# Minibinder variants against intraflagellar transport protein 22 homolog

The target was intraflagellar transport protein 22 homolog from Bdelloidea.

Target sequence: MPAPTIKIAVVGPLASGKSSFINFATETRESFTETYIPTVPVRIIEYEAPSTTRGRSETWNVQIFDCSGDTKFEHTWPAMSYKLNGTVFVYNPDDKKQAEELNLWYNNFVEKPNLTEKCCLLVASRKNQDEEDSKSGRNLPLSTLFTDIPRIAFNGKMDEIENIKQTFVDYLKKVIAETSRGQEHDERFK

Starting binder: SNSIKIYIYDLDIVPFGPNSPTGLPKIFQEPKQRITEDPVTDDDWAEAERRRQAILDDLLEFFRNQ

Here is the predicted structure of the unmutated complex.
Amino acid sequence: MPAPTIKIAVVGPLASGKSSFINFATETRESFTETYIPTVPVRIIEYEAPSTTRGRSETWNVQIFDCSGDTKFEHTWPAMSYKLNGTVFVYNPDDKKQAEELNLWYNNFVEKPNLTEKCCLLVASRKNQDEEDSKSGRNLPLSTLFTDIPRIAFNGKMDEIENIKQTFVDYLKKVIAETSRGQEHDERFK
Amino acid sequence: SNSIKIYIYDLDIVPFGPNSPTGLPKIFQEPKQRITEDPVTDDDWAEAERRRQAILDDLLEFFRNQ
């Protein structure tokens, strides 16, 4: 009996740290792909995750679509967002171009697929930044589209692994809960 | 072991190439990798193939509905 599936897109500008965040969050330390040269539009990471809904233990199939940040693959984005249950945005908050580019990713992975913002996560990635720069740095303005999307920091340091893993697990639980609520509603009207 | 089985797919999606007479996209998939330390069995490979096909079926459903 196949487990139910949630589909998560991880999106954002080139050189935003998307694959690094995913590796931390899922413990997929594929060092052989650290040098990211995207020749394909998407890498899909799939695994089973346990979840408890209404006191019942369930196994969910999690599909993570690690989407290329290269806009030459824009023609594939409708397929990447088909049946999408959640979107994770990764960007460098100190890069004005990346902050401005997020509107493009929001339009294609939230607005067009009509995804609820409750199932979104915004990751501010400042790899290899000094703590003083992070503390004194102001986040460059984001569009009001992102006002209600939860935001976390990711610095790419190994002491963050457990925190990032737990944050992603908590995010997945929220997406599963929102997806399950919709499915239960539909069944009640049969 | 408490390792989580992880399946990884690289897909190149070319939905509308020249001379695509059926309208079906060409989907290329690189070999998958597993993170678990357990030996990979024939049953594991069969399961990976089923999972890969389910992903492809969803993508094909999208293209059919365009």

All structures and effects on binding were computed, and none was tested by experiment.

## 1. Y7F and I35E

In the starting binder, the first reference, Tyr7 on the first strand paired its backbone with target Glu46 and packed against it. Second-strand Ile35 grazed target Glu27 and Thr28. Introducing Y7F and I35E lowered predicted affinity. The variant had no reliable placement, and the old contacts did not explain the loss.

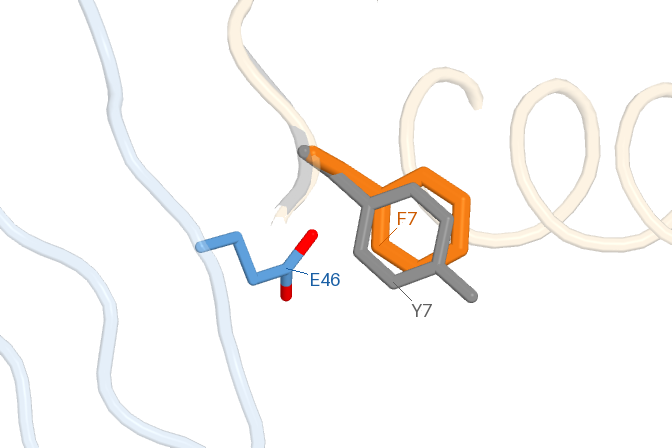
Y7F beside target Glu46, with the old side chain gray, the new one orange and the target blue. Dashes in these pictures mark polar contacts in a single prediction; the text follows the consensus of the predictions, so the two can differ.

## 2. I55A and F62A

On the binder's helix, Ile55 rested against target Ile44 and Gln63, and Phe62 against target Pro78, Ala79 and Tyr82. The double alanine variant was predicted to perform worse than the reference. Its pose was uncertain, probably because methyl groups could not replace the larger hydrophobic surfaces.

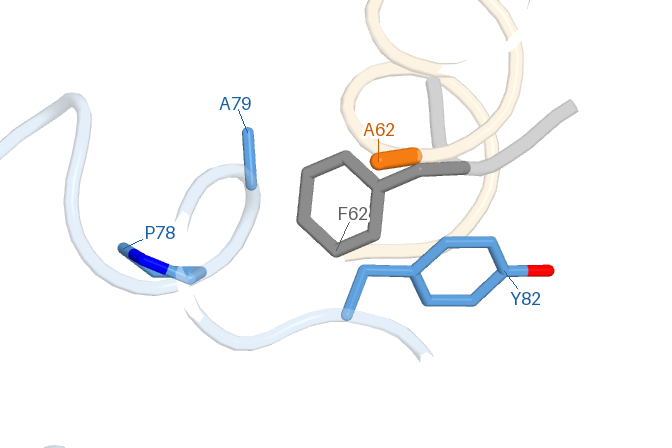
F62A with target Pro78, Ala79 and Tyr82.

## 3. L11G, R51Y and L59R

Binder Leu11, on the first strand, paired with the backbone of target Val42 and touched target Ile44. On the binder's helix, Arg51 formed salt bridges to target Glu46 and Glu48 and hydrogen-bonded to target Asn61, while Leu59 met target Ala79. Carrying these edits, the binder was expected to bind far worse than the reference. No dependable pose emerged. Lost packing, lost charge pairing and a new charge at a nonpolar contact could each have contributed.

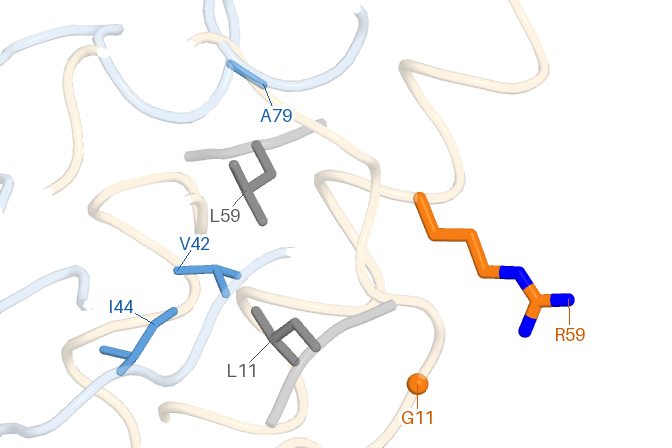
L11G and L59R laid onto the reference pose, with target Val42, Ile44 and Ala79.

## 4. R51E and F62I

Binder Arg51 had paired with the target glutamates, and binder Phe62 had covered target Pro78, Ala79 and Tyr82. The variant gave a large loss in predicted affinity. It could not be placed with confidence. Repulsion between glutamates was a plausible cause, as was removal of the aromatic ring.

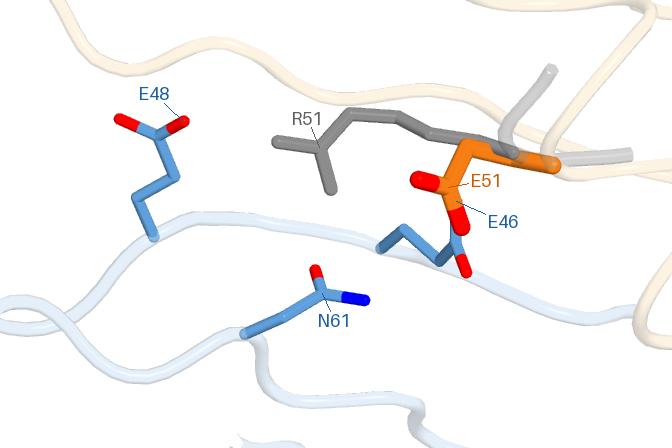
R51E with target Glu46, Glu48 and Asn61.

## 5. L11Q and I35N

Binder Leu11 had leaned on target Ile44, whereas binder Ile35 hardly reached the target. These polar replacements left the modeled hold looser than the reference's. The pose was unresolved, but glutamine probably suited the nonpolar contact less well than leucine.

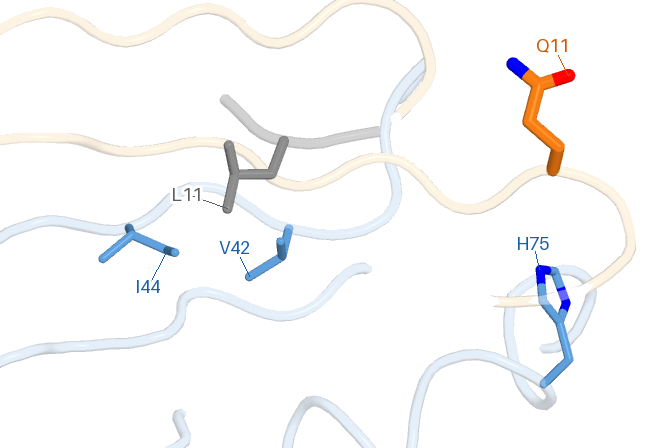
L11Q laid onto the reference pose, with target Val42, Ile44 and His75.

## 6. D12A, I13K and R51M

On the binder's first strand, Asp12 touched target Pro41 and Ile13 touched target Thr76; binder Arg51 engaged the target glutamates. Introducing the edits sharply lowered predicted affinity. No trustworthy pose remained. Methionine's inability to form salt bridges may have mattered, although the strand edits could have shared the blame.

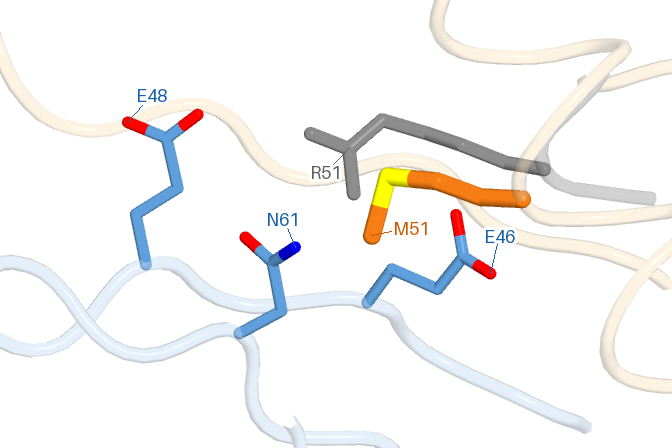
R51M with target Glu46, Glu48 and Asn61.

## 7. I35E and R51K

These edits replaced the binder's peripheral Ile35 and its Arg51, which bridged target Glu46 and Glu48. The variant was predicted to perform on par with the reference, which was retained. Binder Glu35 brushed target Arg29. Binder Lys51 kept the bonds to target Glu48 and Asn61 but only packed against target Glu46. Preserving the positive charge appeared sufficient here.

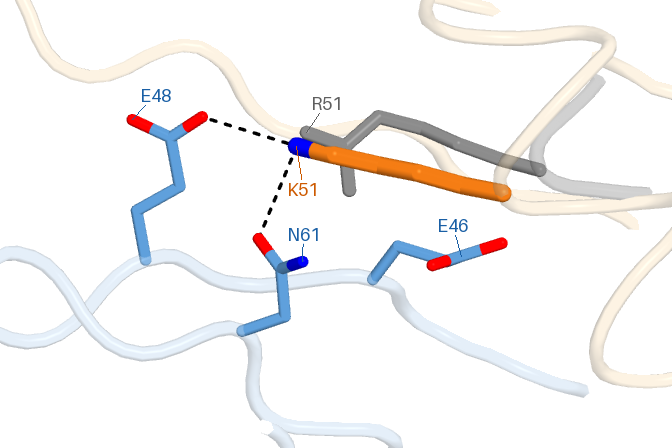
R51K with target Glu46, Glu48 and Asn61.

## 8. Y7F and G17S

Binder Tyr7 paired with target Glu46, while Gly17, in a binder loop, had no lasting contact. Carrying Y7F and G17S, the binder was expected to bind like the reference, which stayed. Its Phe7 preserved the backbone bond and packing, suggesting a dispensable hydroxyl, and its Asp10 lost a salt bridge to target Arg43. Y7F and I35E had now each been tolerated apart, leaving variant 1 unexplained.

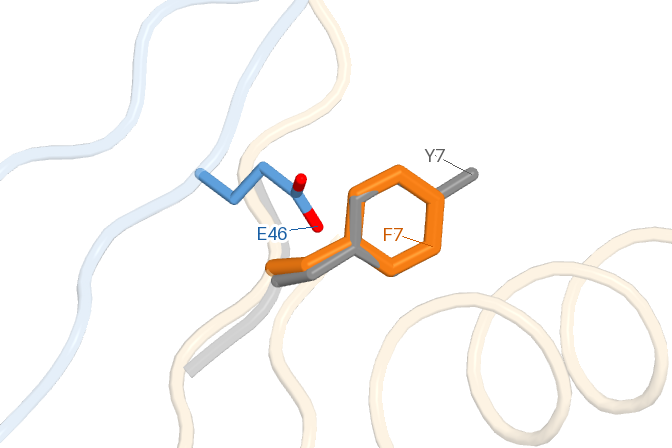
Y7F with target Glu46.

## 9. I4M, Q33R and T41S

Ile4, in a binder loop, lay against target Tyr47. The binder's second-strand Gln33 and loop Thr41 had no persistent partners. The variant gave parity in predicted affinity and was not kept. Binder Met4 met target Glu48 instead, suggesting an adaptable edge, and the salt bridge to target Arg43 again disappeared without evident cost.

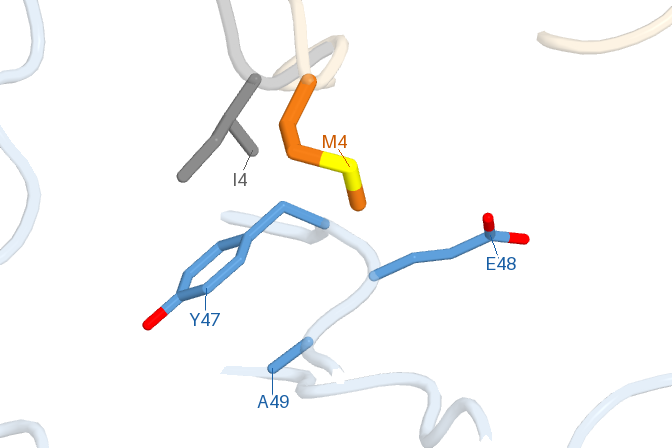
I4M with target Tyr47, Glu48 and Ala49.

## 10. Q33E and R51K

Binder Gln33 lacked a stable contact, and binder Arg51 bonded to target Glu46, Glu48 and Asn61. The edits left the modeled hold about as it was, and the reference stood. Binder Lys51 behaved as in variant 7, while binder Asp10 traded target Arg43 for Val40. Binder position 33 had now accepted either charge, probably because it stayed out of contact.

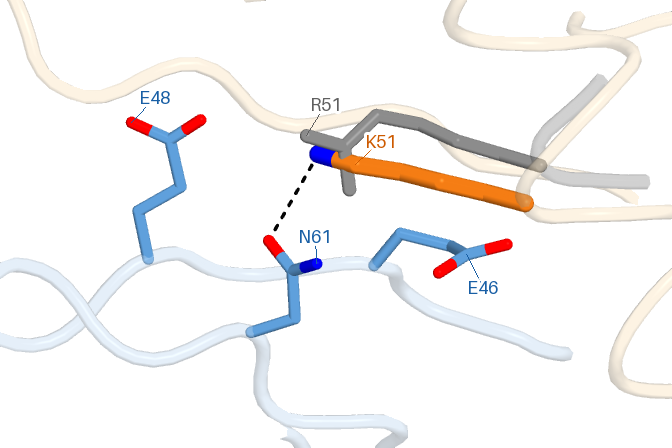
R51K beside target Glu46, Glu48 and Asn61.

## 11. Y9F and F63Y

Tyr9, on the binder's first strand, made backbone and packing contacts with target Ile44 and hydrogen-bonded to target Glu46. Phe63, on the binder's helix, touched target Ala79. Introducing Y9F and F63Y raised predicted affinity, and this variant became the reference. Binder Phe9 retained only the backbone bond, and binder Tyr63 still met target Ala79. These contacts did not explain the gain, and neither edit could be credited alone.

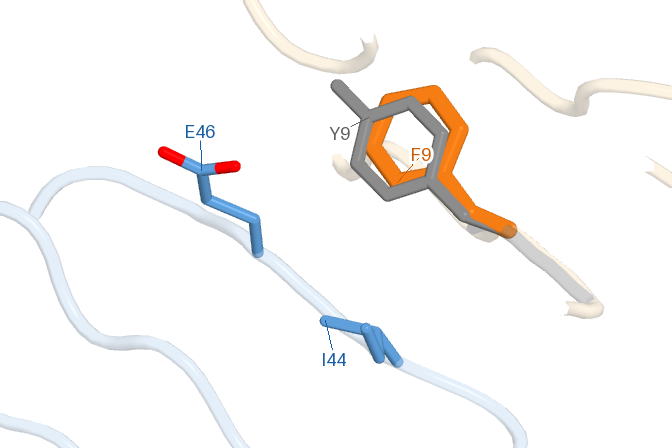
Y9F with target Ile44 and Glu46.

## 12. F9L, T36S and R51K

Binder Phe9 paired with target Ile44, binder loop residue Thr36 had no regular partner, and binder Arg51 faced the target glutamates. The variant was predicted to perform far worse than the reference. The binder shifted: its Leu9 only skimmed target Ile44, Ile45 and Glu46, its Ile8 and Asp10 lost target Arg43, and its Leu11 lost backbone pairing with target Val42. Since R51K had been tolerated earlier, suspicion fell on F9L, as the ring may have steadied the strand.

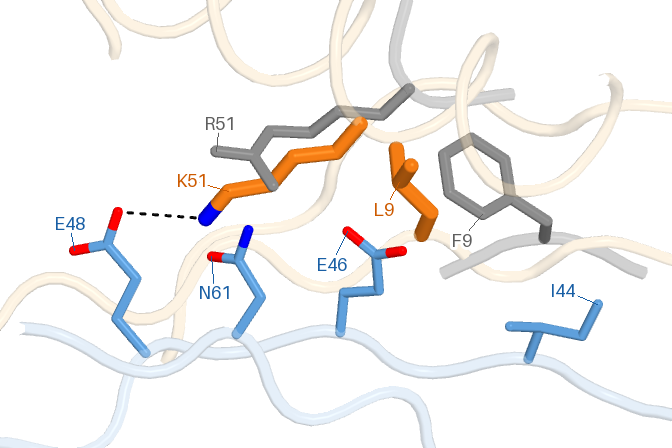
R51K and F9L with target Ile44, Glu46, Glu48 and Asn61.

## 13. D12E and F62I

Binder Asp12 sat against target Pro41, and binder Phe62 against target Pro78, Ala79 and Tyr82. Carrying D12E and F62I, the binder was expected to bind far worse than the reference. Its Glu12 scarcely reached target Pro41, and its Ile62 lost target Pro78. Neighboring binder residues Glu61 and Tyr63 also lost target Tyr82 and Ala79, respectively. A smaller, branched side chain may have seated the helix poorly, consistent with variant 4, though F62I was never isolated.

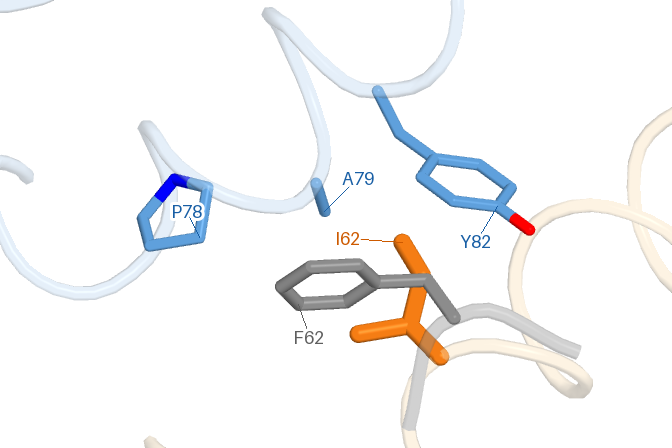
F62I with target Pro78, Ala79 and Tyr82.

## 14. F9M and T36I

Binder Phe9 shared a backbone bond with target Ile44, while binder Thr36 had no lasting contact. The variant gave a loss in predicted affinity. Binder Met9 kept that bond, and Ile36 stayed unengaged. Binder Leu11 gained packing with target Val42, but the salt bridge to target Arg43 went. As in variant 12, an aliphatic chain seemed a poor substitute for the rigid ring.

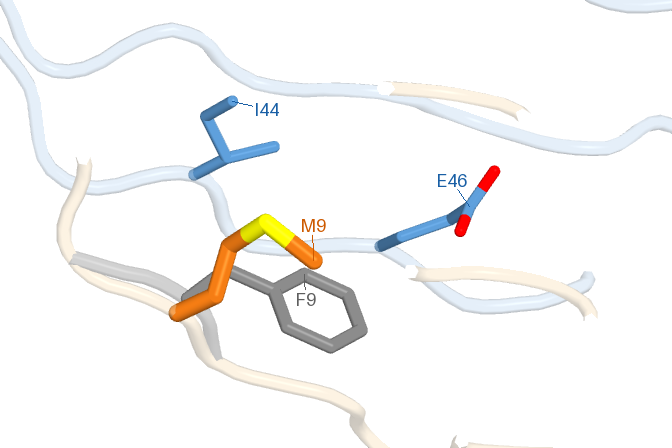
F9M with target Ile44 and Glu46.

## 15. R51V and E61H

On the binder's helix, Arg51 paired with the target glutamates, while Glu61 hydrogen-bonded to target Tyr82 and formed a salt bridge with target Lys83. The edits left the modeled hold far looser than the reference's. No reliable pose was found, plausibly because charge pairing was removed at separate points along the helix.

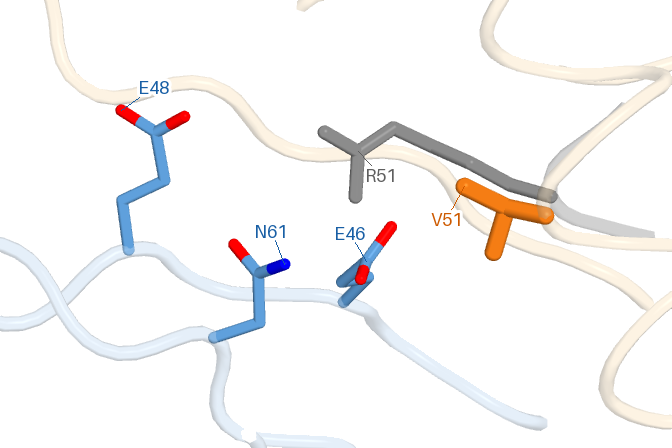
R51V with target Glu46, Glu48 and Asn61.

## 16. N19D and Q29L

Neither the binder's loop Asn19 nor its second-strand Gln29 touched the target consistently. Introducing N19D and Q29L greatly raised predicted affinity, making this variant the reference. Binder Asp19 remained unengaged, and Leu29 just reached target Ile44. Binder Phe9, Asp10 and Leu11 gained packing with target Ile44, Val40 and Val42, respectively. The salt bridge to target Arg43 was lost, as was packing by binder Ile13 and Arg51 against target Thr76 and Glu46. Leucine may have helped settle the nonpolar surfaces together, but its effect was not separated from that of N19D.

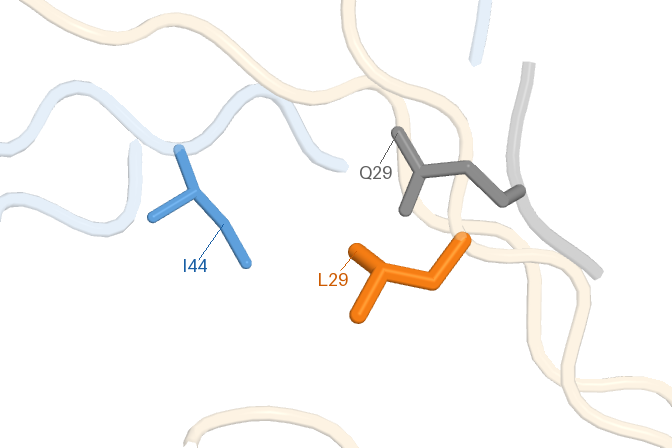
Q29L with target Ile44.

## 17. K5H, Y7F and E37D

In the binder's loops, Lys5 grazed target Glu46 and Tyr47, and Glu37 grazed target Arg29; binder Tyr7 paired with target Glu46. The variant was predicted to perform on par with the reference and was not carried forward. The binder's His5 remained marginal, its Asp37 lost contact, and its Ile35 gained target Glu30. Binder Phe7 kept the backbone bond, which probably mattered more than these peripheral changes.

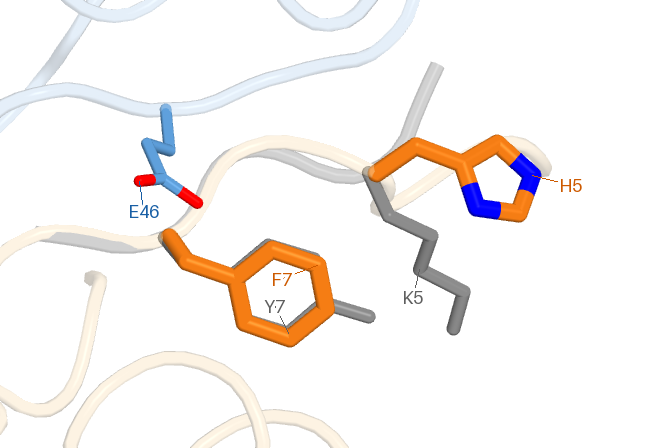
Y7F and K5H with target Glu46.

## 18. F16A, R34V and N65G

The binder's loop Phe16 and helical Asn65 had no stable contacts, and its second-strand Arg34 brushed target Arg29. Carrying these edits, the binder was expected to bind better than the reference, and replaced it. None of the new residues engaged the target steadily, but binder Leu11 gained packing with target Phe65, and binder Glu61 gained a hydrogen bond to target Tyr82. Relief of repulsion between the arginines was one possible reason, though no edit was isolated.

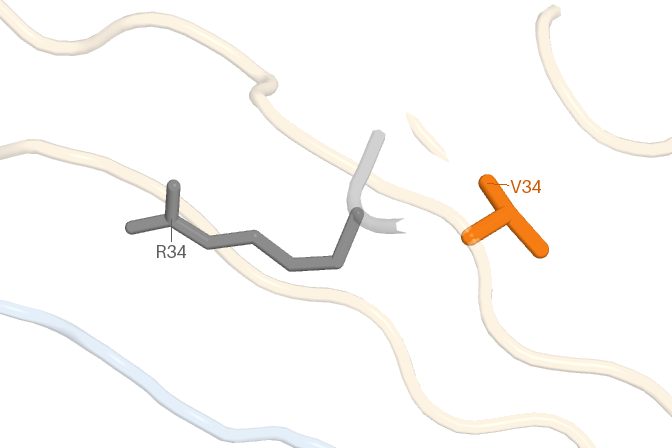
R34V, with the previous binder laid onto the new pose and no target residue near enough to draw.

## The final design and what the predictions favored

Variant 18 was the best overall, with predicted binding far better than the start's. It carried Y9F, F16A, N19D, Q29L, R34V, F63Y and N65G.

Final binder: SNSIKIYIFDLDIVPAGPDSPTGLPKIFLEPKQVITEDPVTDDDWAEAERRRQAILDDLLEFYRGQ

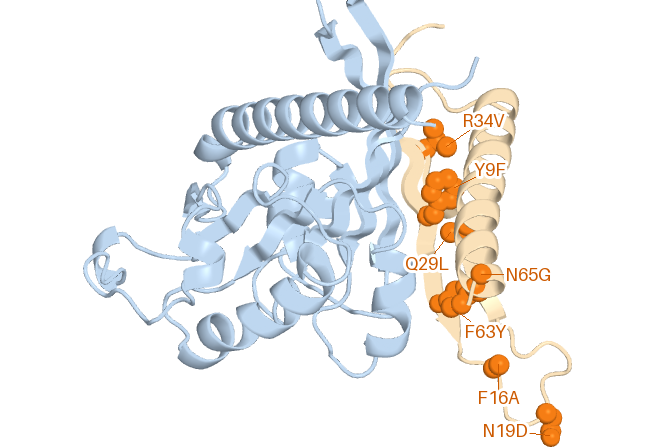
The final complex, with the target pale blue, the binder pale orange and side chains differing from the start as orange spheres.

The predictions favored a binder strand whose positions 7, 9 and 11 paired with the backbone of target Glu46, Ile44 and Val42. Position 7 generally accepted tyrosine or phenylalanine, and the best designs had phenylalanine at 9. Leucine at 11 fitted a hydrophobic patch of target Val42, Ile44, Phe65 and Met80, and a nearby binder leucine at 29 accompanied the largest gain.

On the binder's helix, they favored a positive side chain at 51 facing target Glu46 and Glu48, and a hydrophobic one at 55 against target Ile44. The best design also kept acids at 58 and 61 beside target Lys83, and aromatic rings at 62 and 63 over the target surface around Ala79.

The predictions argued against an aliphatic residue at binder position 9, glycine or glutamine at 11, a neutral or acidic residue at 51, and removal of the ring at 62, although each was inferred from combined edits. The salt bridge to target Arg43 appeared dispensable, provided that strand pairing, hydrophobic packing and the helix's complementary charges remained.